Target, a bacterial CENP-V/GFA domain-containing protein: MTTKAYTGGCACGAIRYEIAADPIMAGHCQCRDCQYDSGTGHASHLAFPRAAARLSGPATHWDKPAASGNMVTRAFCPTCGTPVYSTNAAMPDLVFVRAASLDDPARFVPQLVVWTRSGQAWDTLDPTLPKFETMPAM

Starting binder, a nanobody (VHH): EVQLVESGGGLVQPGGSLRLSCAASGFDIRFFIMSWVRQAPGKGLEWIGRIYLTGATDYNPSLQSLVTISRDNSKNTLYLQMNSLRAEDTATYYCARRSLFRPKEIYWGQGTTVTVSS

Predicted complex (target, then binder):
């Protein structure tokens, strides 16, 4: 039984998505790139199968190598500036949407915080969430 | 050290049901993709399904109506429920751990054998 699709996009509506799948991961990242992306102390992501996502509209893409060396592409609206999603070359089957870009952001249920080593003192997140200095241990 | 230990295999009659367990140690299963794979005698590996970090599941379409993957995070244990078992389901069943963030890193259990026979 499938859940209700996840829909969202940028603030002005030029970029839209519809994703007919449950998220496979949901969490916060406090790395510096995610701080720049969000304009605050972390970005909040939901990971979905890329094949389940229908993305439309004129997104501008910005490529930057992550600390791992893998290329991360961040997509944002050139009209309103909203960061909407990202992809990672190491995980080509996934798309990471920003929780704030959801039509219903209350559907975002985070399960972990990553990259706390670069977390800002003023960015206090739910203390009950499992926290990882970089990524979950091998 | 990472360890995966499957159990619950054995002899079962056709039409029967069986639940396999995979006890994990050395890591927290909540933060990894956990999978079940099987190998029938003389055959290659056949993927059964997986459970993601959120608990969302994904199955081989040919097996979807017969199997259910679940986990008990408090016991750090993965489960495979199999129903309406047939002779062709005779196989060694393995659990595996894959990292979402390092998808090439796979850890395998040693397997548990299921025999479906009268």
């Amino acid at each position: 039984m499938t859940t209700k699709a996840y829909t969202g996009g940028c603030a002005c509506g030029a970029i839209r998505y519809e994703i007919a799948a449950d998220p496979i991961m949901a969490g916060h990242c406090q790395c510096r790139d995610c701080q720049y992306d969000s304009g605050t102390g972390h970005a909040s992501h939901l990971a979905f199968p890329r094949a389940a996502a229908r993305l439309s509209g004129p997104a501008t893409h910005w490529d930057k190598p992550a600390a791992s060396g893998n290329m991360v592409t961040r997509a944002f609206c050139p009209t309103c500036g909203t960061p909407v999603y990202s992809t990672n070359a190491a995980m080509p089957d996934l798309v990471f949407v920003r929780a704030a870009s959801l039509d219903d952001p209350a559907r975002f249920v985070p399960q972990l915080v990553v990259w706390t080593r670069s977390g800002q003192a003023w960015d206090t997140l739910d203390p009950t969430l499992p926290k990882f200095e970089t990524m979950p241990a091998m | 050290e990472v360890q995966l230990v499957e159990s619950g295999g054995g002899l079962v009659q056709p039409g029967g049901s069986l639940r396999l367990s995979c006890a994990a140690s050395g890591f927290d299963i909540r933060f990894f993709i956990m999978s079940w794979v099987r190998q029938a005698p003389g055959k290659g590996l056949e993927w059964i399904g997986r459970i993601y970090l959120t608990g969302a599941t994904d199955y081989n379409p040919s097996l979807q109506s017969l199997v259910t993957i679940s986990r008990d995070n408090s016991k750090n244990t993965l489960y495979l429920q199999m129903n309406s078992l047939r002779a062709e389901d005779t196989a060694t069943y393995y659990c595996a751990r894959r990292s979402l963030f390092r998808p090439k890193e796979i850890y395998w259990g040693q397997g548990t054998t299921v025999t479906v026979s009268s």

Residues are numbered sequentially along each chain, not by an antibody scheme. In the starting model, the nanobody covered a largely nonpolar site. Its CDR2 residues Y52, L53 and T54 lay along the target strand carrying I24 and M25, while F31 and F32 of CDR1 met target L112 and the C-terminal segment from P130 to M138. From CDR3, R97, L100, F101 and R102 reached target M25, M91, L94 and the same terminal segment. All structures and outcomes here were computed rather than measured, with each mutant judged by a score of its predicted interface.

The first mutant, L53S, ranked far worse than the starting design, which served as the baseline. Binder L53 had rested against target M25 while its backbone hydrogen-bonded to target I24 and Q111. With serine, the nanobody could not be placed reliably. Serine has the same backbone groups, so the leucine side chain may have been needed to cover the methionine and hold those groups in position.

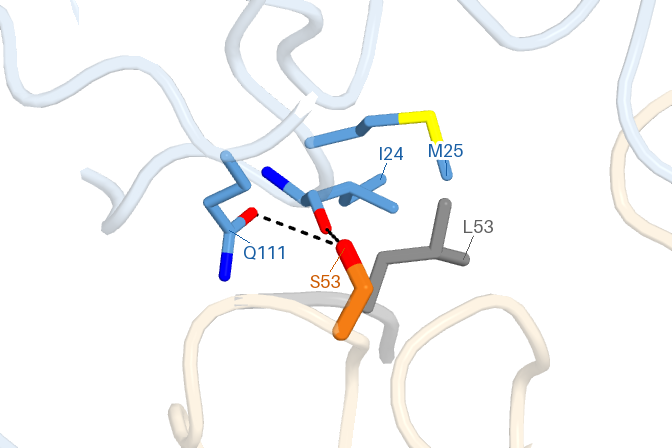
L53S near target I24, M25 and Q111, with the old side chain in gray, the new one in orange and target residues in blue. Throughout, dashed lines are the polar contacts of just the one model drawn; only those that persist from model to model count as bonds in the text.

Y52V and L100D were tried together, and predicted binding was greatly reduced. Binder V52 still touched target I24, but D100 kept only target L94 and lost M25. Elsewhere, binder A56 gained target D22 and binder F101 lost target P136. Placing a carboxylate among nonpolar residues was a likely cost, although its effect could not be separated from that of shrinking position 52.

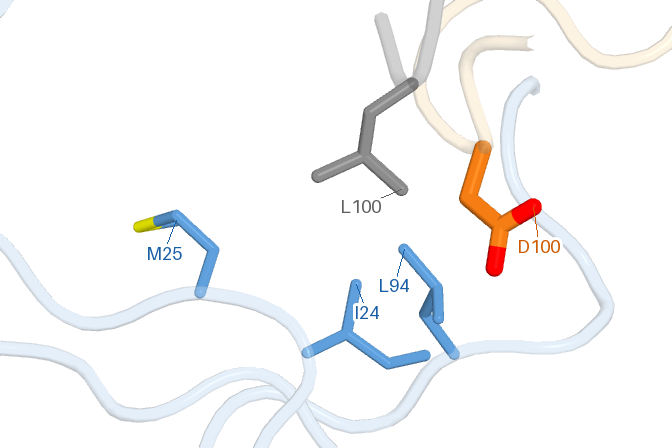
L100D beside target I24, M25 and L94.

With A56F and F101N, computed binding went down sharply. Binder A56 had only grazed target D22 and P23, whereas F101 had lain against target M91, M135 and P136. The mutant had no dependable binding geometry. A small polar amide would be a poor replacement for a ring among methionines and proline, but the added bulk at position 56 could also have been responsible.

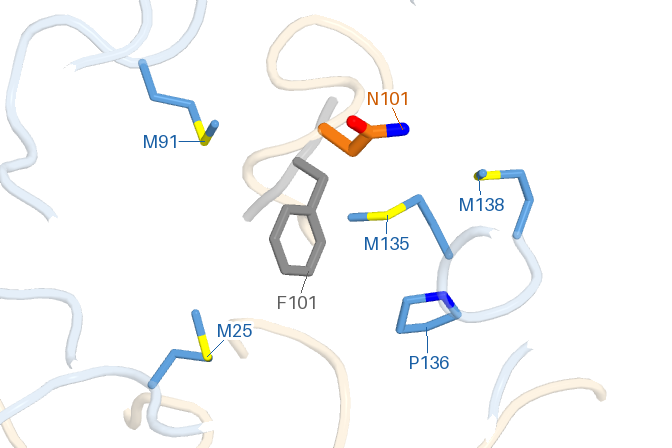
F101N, with the mutant laid onto the baseline pose, near target M25, M91, M135, P136 and M138.

The mutant carrying D28E and F31L was inferior to the baseline by the score. Neither acid at binder position 28 made a lasting target contact. Binder F31 had fitted among target L112, P130, F132 and P136; leucine kept P130 and F132 and reached M138, but gave up L112 and P136. The backbone bond from binder T54 to target I24 also disappeared, as did the contact of binder L100 with target L94. New contacts from binder S99 and F101 to target M138 did not compensate. Loss of the ring at position 31 seemed the likelier cause.

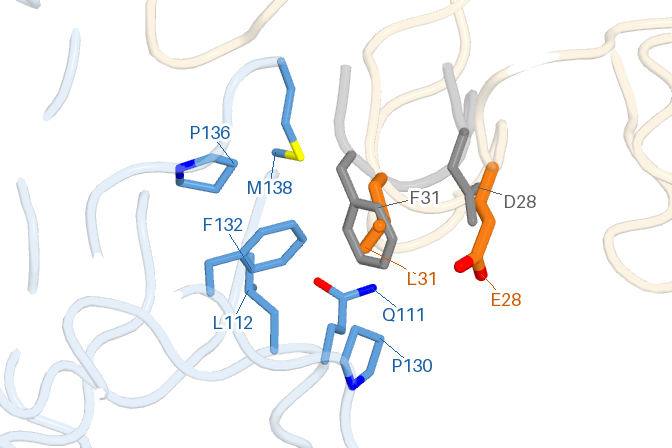
F31L and D28E, shown with target Q111, L112, P130, F132, P136 and M138.

Combining L53M with T54Y was expected to hurt binding severely. Binder T54 had nestled against target P23, I24 and M25, hydrogen-bonding to the backbone of P23 and, like L53, pairing its own backbone with that of I24. No trustworthy pose emerged for the mutant. Such close backbone pairing may leave little room for tyrosine, though the methionine was not tested separately.

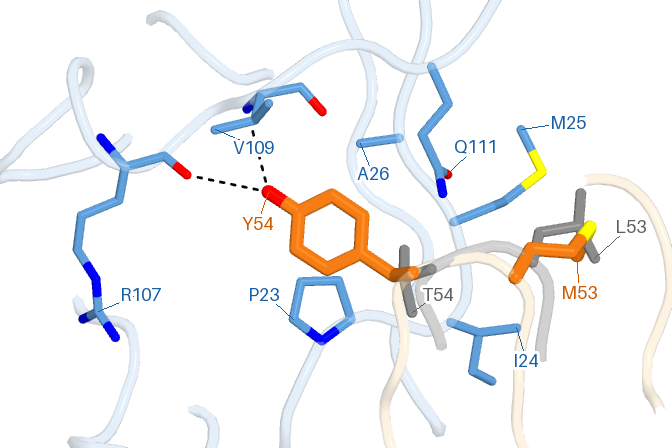
L53M and T54Y near target P23, I24, M25, A26 and Q111.

The pair T54A and F101Y ranked worse than the baseline. Binder A54 preserved the backbone bond and packing with target I24, but lost the hydrogen bond to P23 and the packing against P23 and M25. Binder Y101 retained target M91 and M135 without P136, and binder F32 parted from target M138. Alanine lacks threonine's hydroxyl and branch, while tyrosine adds a polar tip, so either swap could have contributed.

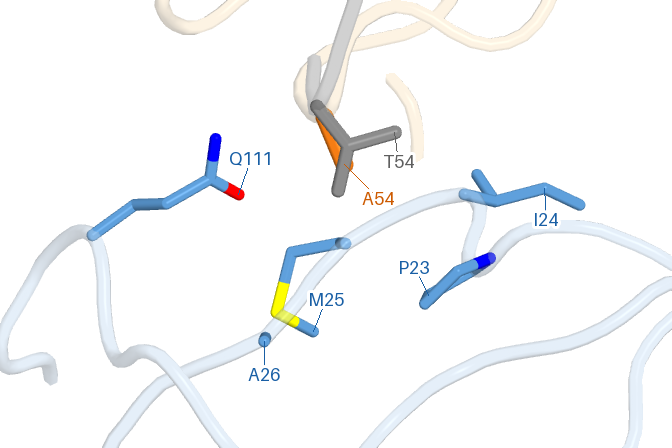
T54A beside target P23, I24, M25, A26 and Q111.

When L53F was paired with L100F, computed binding fell steeply. Both binder leucines had touched target M25, with L53 also making the backbone bonds to target I24 and Q111, and L100 reaching target L94. The modelled complex was too uncertain for new contacts to be read. Crowding by one or both rings was plausible, but this mutant alone could not show which.

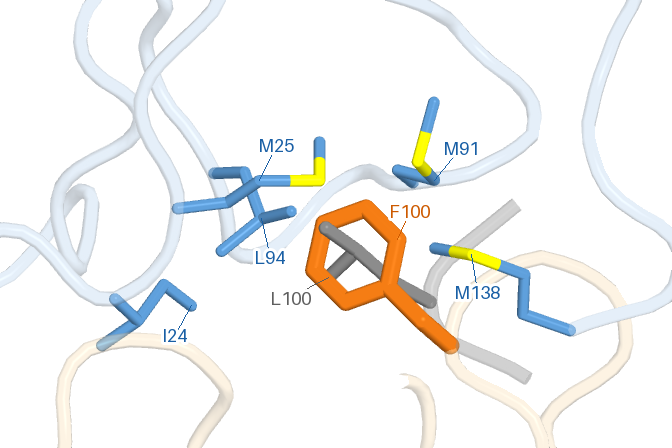
L100F in the double mutant, near target I24, M25, M91, L94 and M138.

L100F on its own improved predicted binding, and this mutant became the baseline. Where the binder's leucine had reached only target M25 and L94, phenylalanine also met I24, A47, M91 and F96. The broad ring appeared to fill a hydrophobic hollow that leucine had left partly empty. This also pointed to L53F, alone or in combination with F100, as the source of the preceding loss.

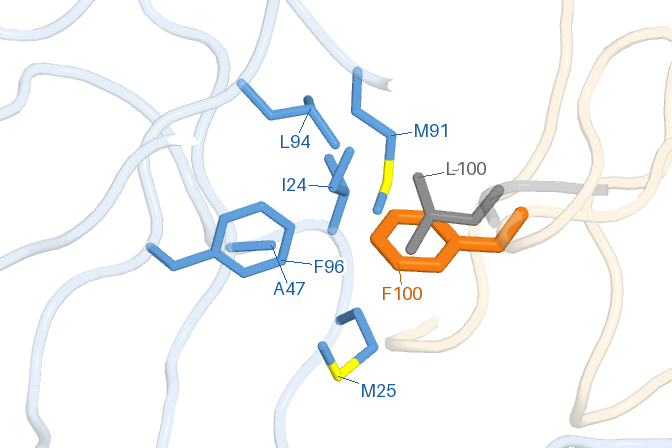
L100F among target I24, M25, A47, M91, L94 and F96.

The swap F100I ranked worse than this new baseline. Binder I100 touched just target M25 and L94, as leucine had. Contacts gained between binder A56 and target D22, and between binder F101 and target M25, did not make up the difference. Hydrophobicity alone thus seemed insufficient, since neither aliphatic side chain had the reach of the ring.

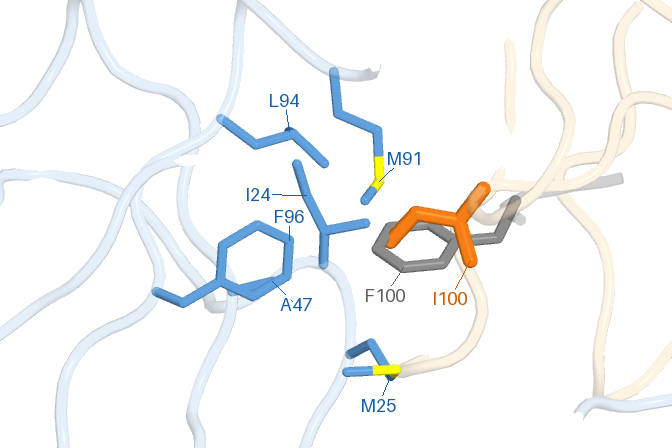
F100I among target I24, M25, A47, M91, L94 and F96.

After F31R, predicted binding was much reduced. Binder R31 contacted target P130, F132 and M138 but no longer L112 or P136. Binder S99 and F100 formed new hydrogen bonds to the backbone at the target's C-terminus, while binder L53 and T54 both lost their backbone pairing with target I24. Together with the earlier leucine mutant, this suggested that F31 suited its nonpolar surroundings and also helped keep CDR2 aligned on the strand.

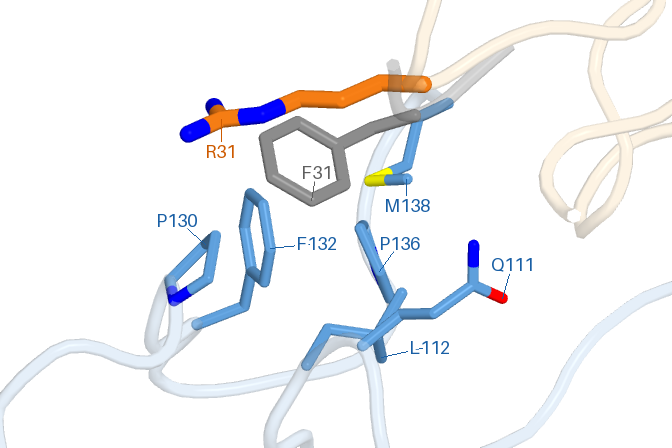
F31R near target Q111, L112, P130, F132, P136 and M138.

F32Y was inferior by the score. In the current baseline, binder F32 leaned on target P136, whereas tyrosine contacted M138 instead. The added hydroxyl may have displaced the ring from a favorable position against the proline, although the contacts offered little further explanation.

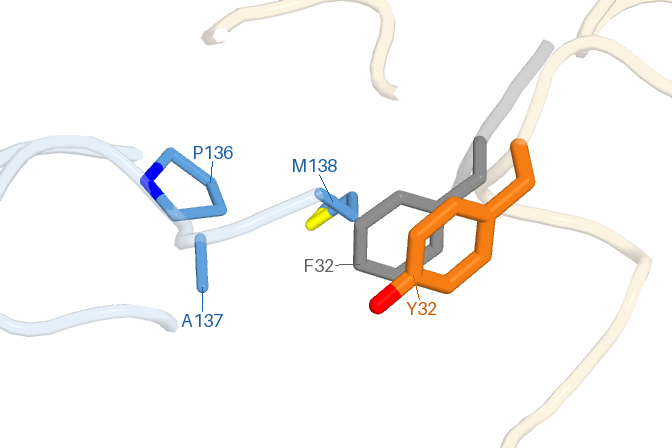
F32Y beside target P136, A137 and M138.

A mutant with Y52I and T54M ranked far below the baseline. Binder Y52 had covered target I24, and T54 had supplied its hydrogen bonds to the backbone of target P23 and I24. The altered nanobody found no convincing placement. Methionine is longer than threonine and has no hydroxyl, which fitted the earlier losses involving position 54, but removal of the ring at 52 may also have mattered.

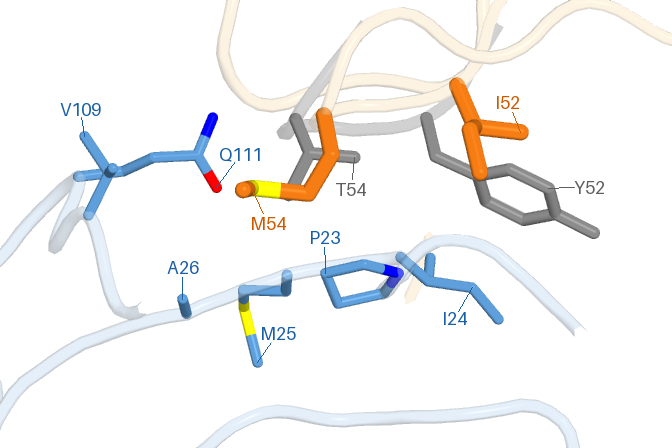
Y52I and T54M near target P23, I24, M25, A26, V109 and Q111.

G55W sent computed binding far down. Binder G55 had made no persistent contact with the target, yet with tryptophan the complex could not be modelled with confidence. Lost contacts at this position therefore did not explain the result. Glycine may have allowed a CDR2 turn that a bulky residue could not adopt, or there may have been no space for the indole.

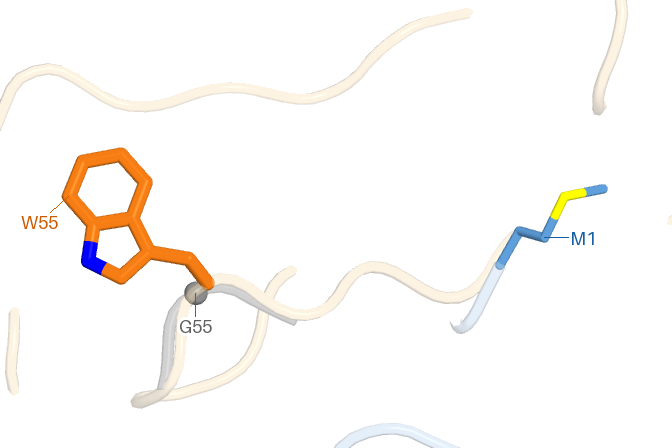
G55W, shown with target M1.

R97I was expected to help binding and was carried forward alongside F100. In the baseline, binder R97 had merely brushed target A137 and M138, whereas isoleucine packed against M138. A compact nonpolar side chain probably made a better partner for the terminal methionine than a long, charged one.

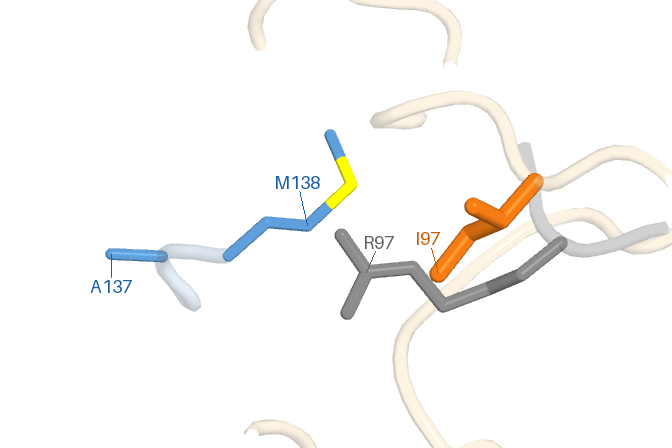
R97I beside target A137 and M138.

With T54F alone, the design was far inferior by the score. Binder F54 lay against target Q111 and L112, having lost threonine's hydrogen bonds and its packing on P23, I24 and M25. The disruption spread: binder L53 lost its backbone bond to target I24 and its contact with M25, and binder F31 lost target L112. This single swap supported the inference that a large residue at position 54 pushes CDR2 off the strand.

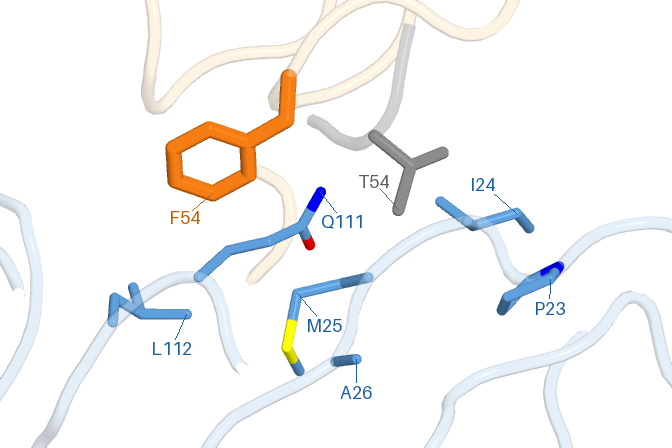
T54F near target P23, I24, M25, A26, Q111 and L112.

F27R together with F101W ranked better, and both swaps entered the baseline. Binder F27 had scarcely reached target M138; arginine packed against it and hydrogen-bonded to the backbone of A137 and M138. Binder W101 touched target L112, V114, M135 and P136, the same residues that F101 had contacted by this stage. Binder E105 gained a contact with target M138 as binder V2 lost one. Arginine is well suited to exposed backbone oxygens at a chain end, and the larger indole may have covered its patch more fully, but neither swap could be credited alone.

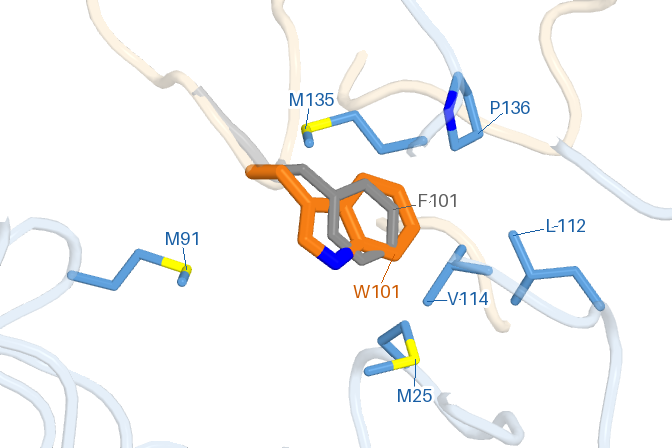
F101W among target M25, M91, L112, V114, M135 and P136.

For Y52F combined with F100Y, predicted binding was reduced. Binder F52 still rested on target I24. Binder Y100 kept target I24, M25, A47, M91 and L94 but lost F96. A hydroxyl may have been unwelcome in that hydrophobic hollow, although removing the hydroxyl at position 52 could have had its own cost.

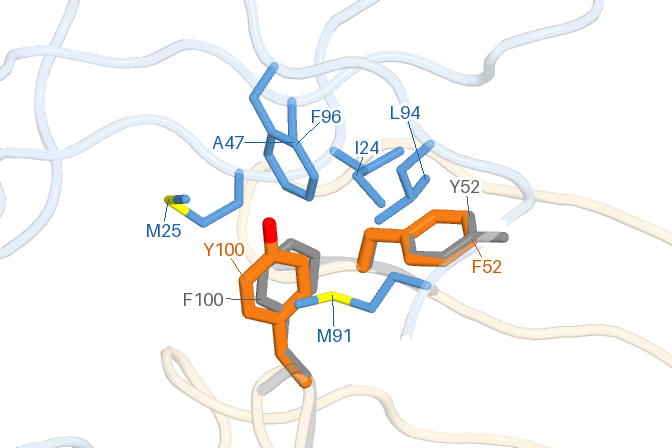
Y52F and F100Y, shown with target I24, M25, A47, M91, L94 and F96.

The best design overall carried F27R, R97I, L100F and F101W. It ranked far better than the starting nanobody, and its interface was predicted with confidence.

Final sequence: EVQLVESGGGLVQPGGSLRLSCAASGRDIRFFIMSWVRQAPGKGLEWIGRIYLTGATDYNPSLQSLVTISRDNSKNTLYLQMNSLRAEDTATYYCAIRSFWRPKEIYWGQGTTVTVSS

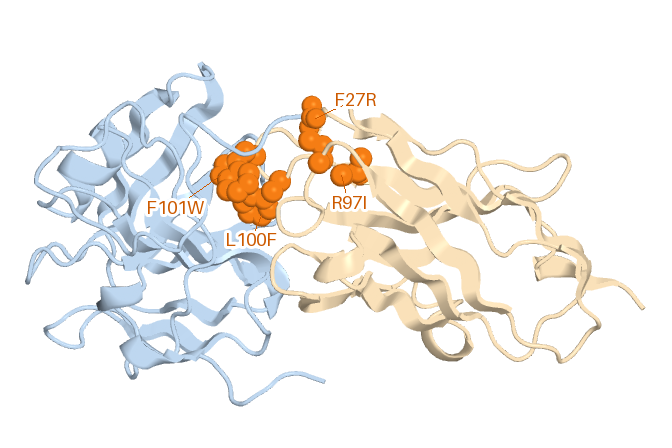
The whole final complex, with the target in pale blue, the binder in pale orange and the side chains that differ from the start as orange spheres.

Taken together, the predictions favored a binder that paired its CDR2 backbone with the target strand at I24 and set aromatic rings on the nonpolar surfaces nearby. In CDR2, they favored leucine at 53, the small hydroxyl-bearing threonine at 54 and glycine at 55. Binder Y52 was retained against target I24, though it was only ever changed alongside another residue. In CDR3, phenylalanine at 100 best suited the hollow around target M25, L94 and F96, and a large aromatic at 101 covered target L112, V114, M135 and P136. The target's C-terminal segment was best met by binder phenylalanines at 31 and 32 and a nonpolar isoleucine at 97, with arginine at 27 donating hydrogen bonds to the chain end. R27 and W101 were supported only as a pair.

The predictions disfavored serine at binder position 53, bulk at 54 or 55, arginine at 31, tyrosine at 32 and smaller aliphatic residues at 100. Double mutants also cautioned, less directly, against a ring at 53, alanine at 54, leucine at 31, and charged, amide or hydroxyl-bearing side chains in the nonpolar sites occupied by 100 and 101. Extra hydrogen bonds to the target's tail did not rescue designs in which the CDR2 backbone pairing was lost.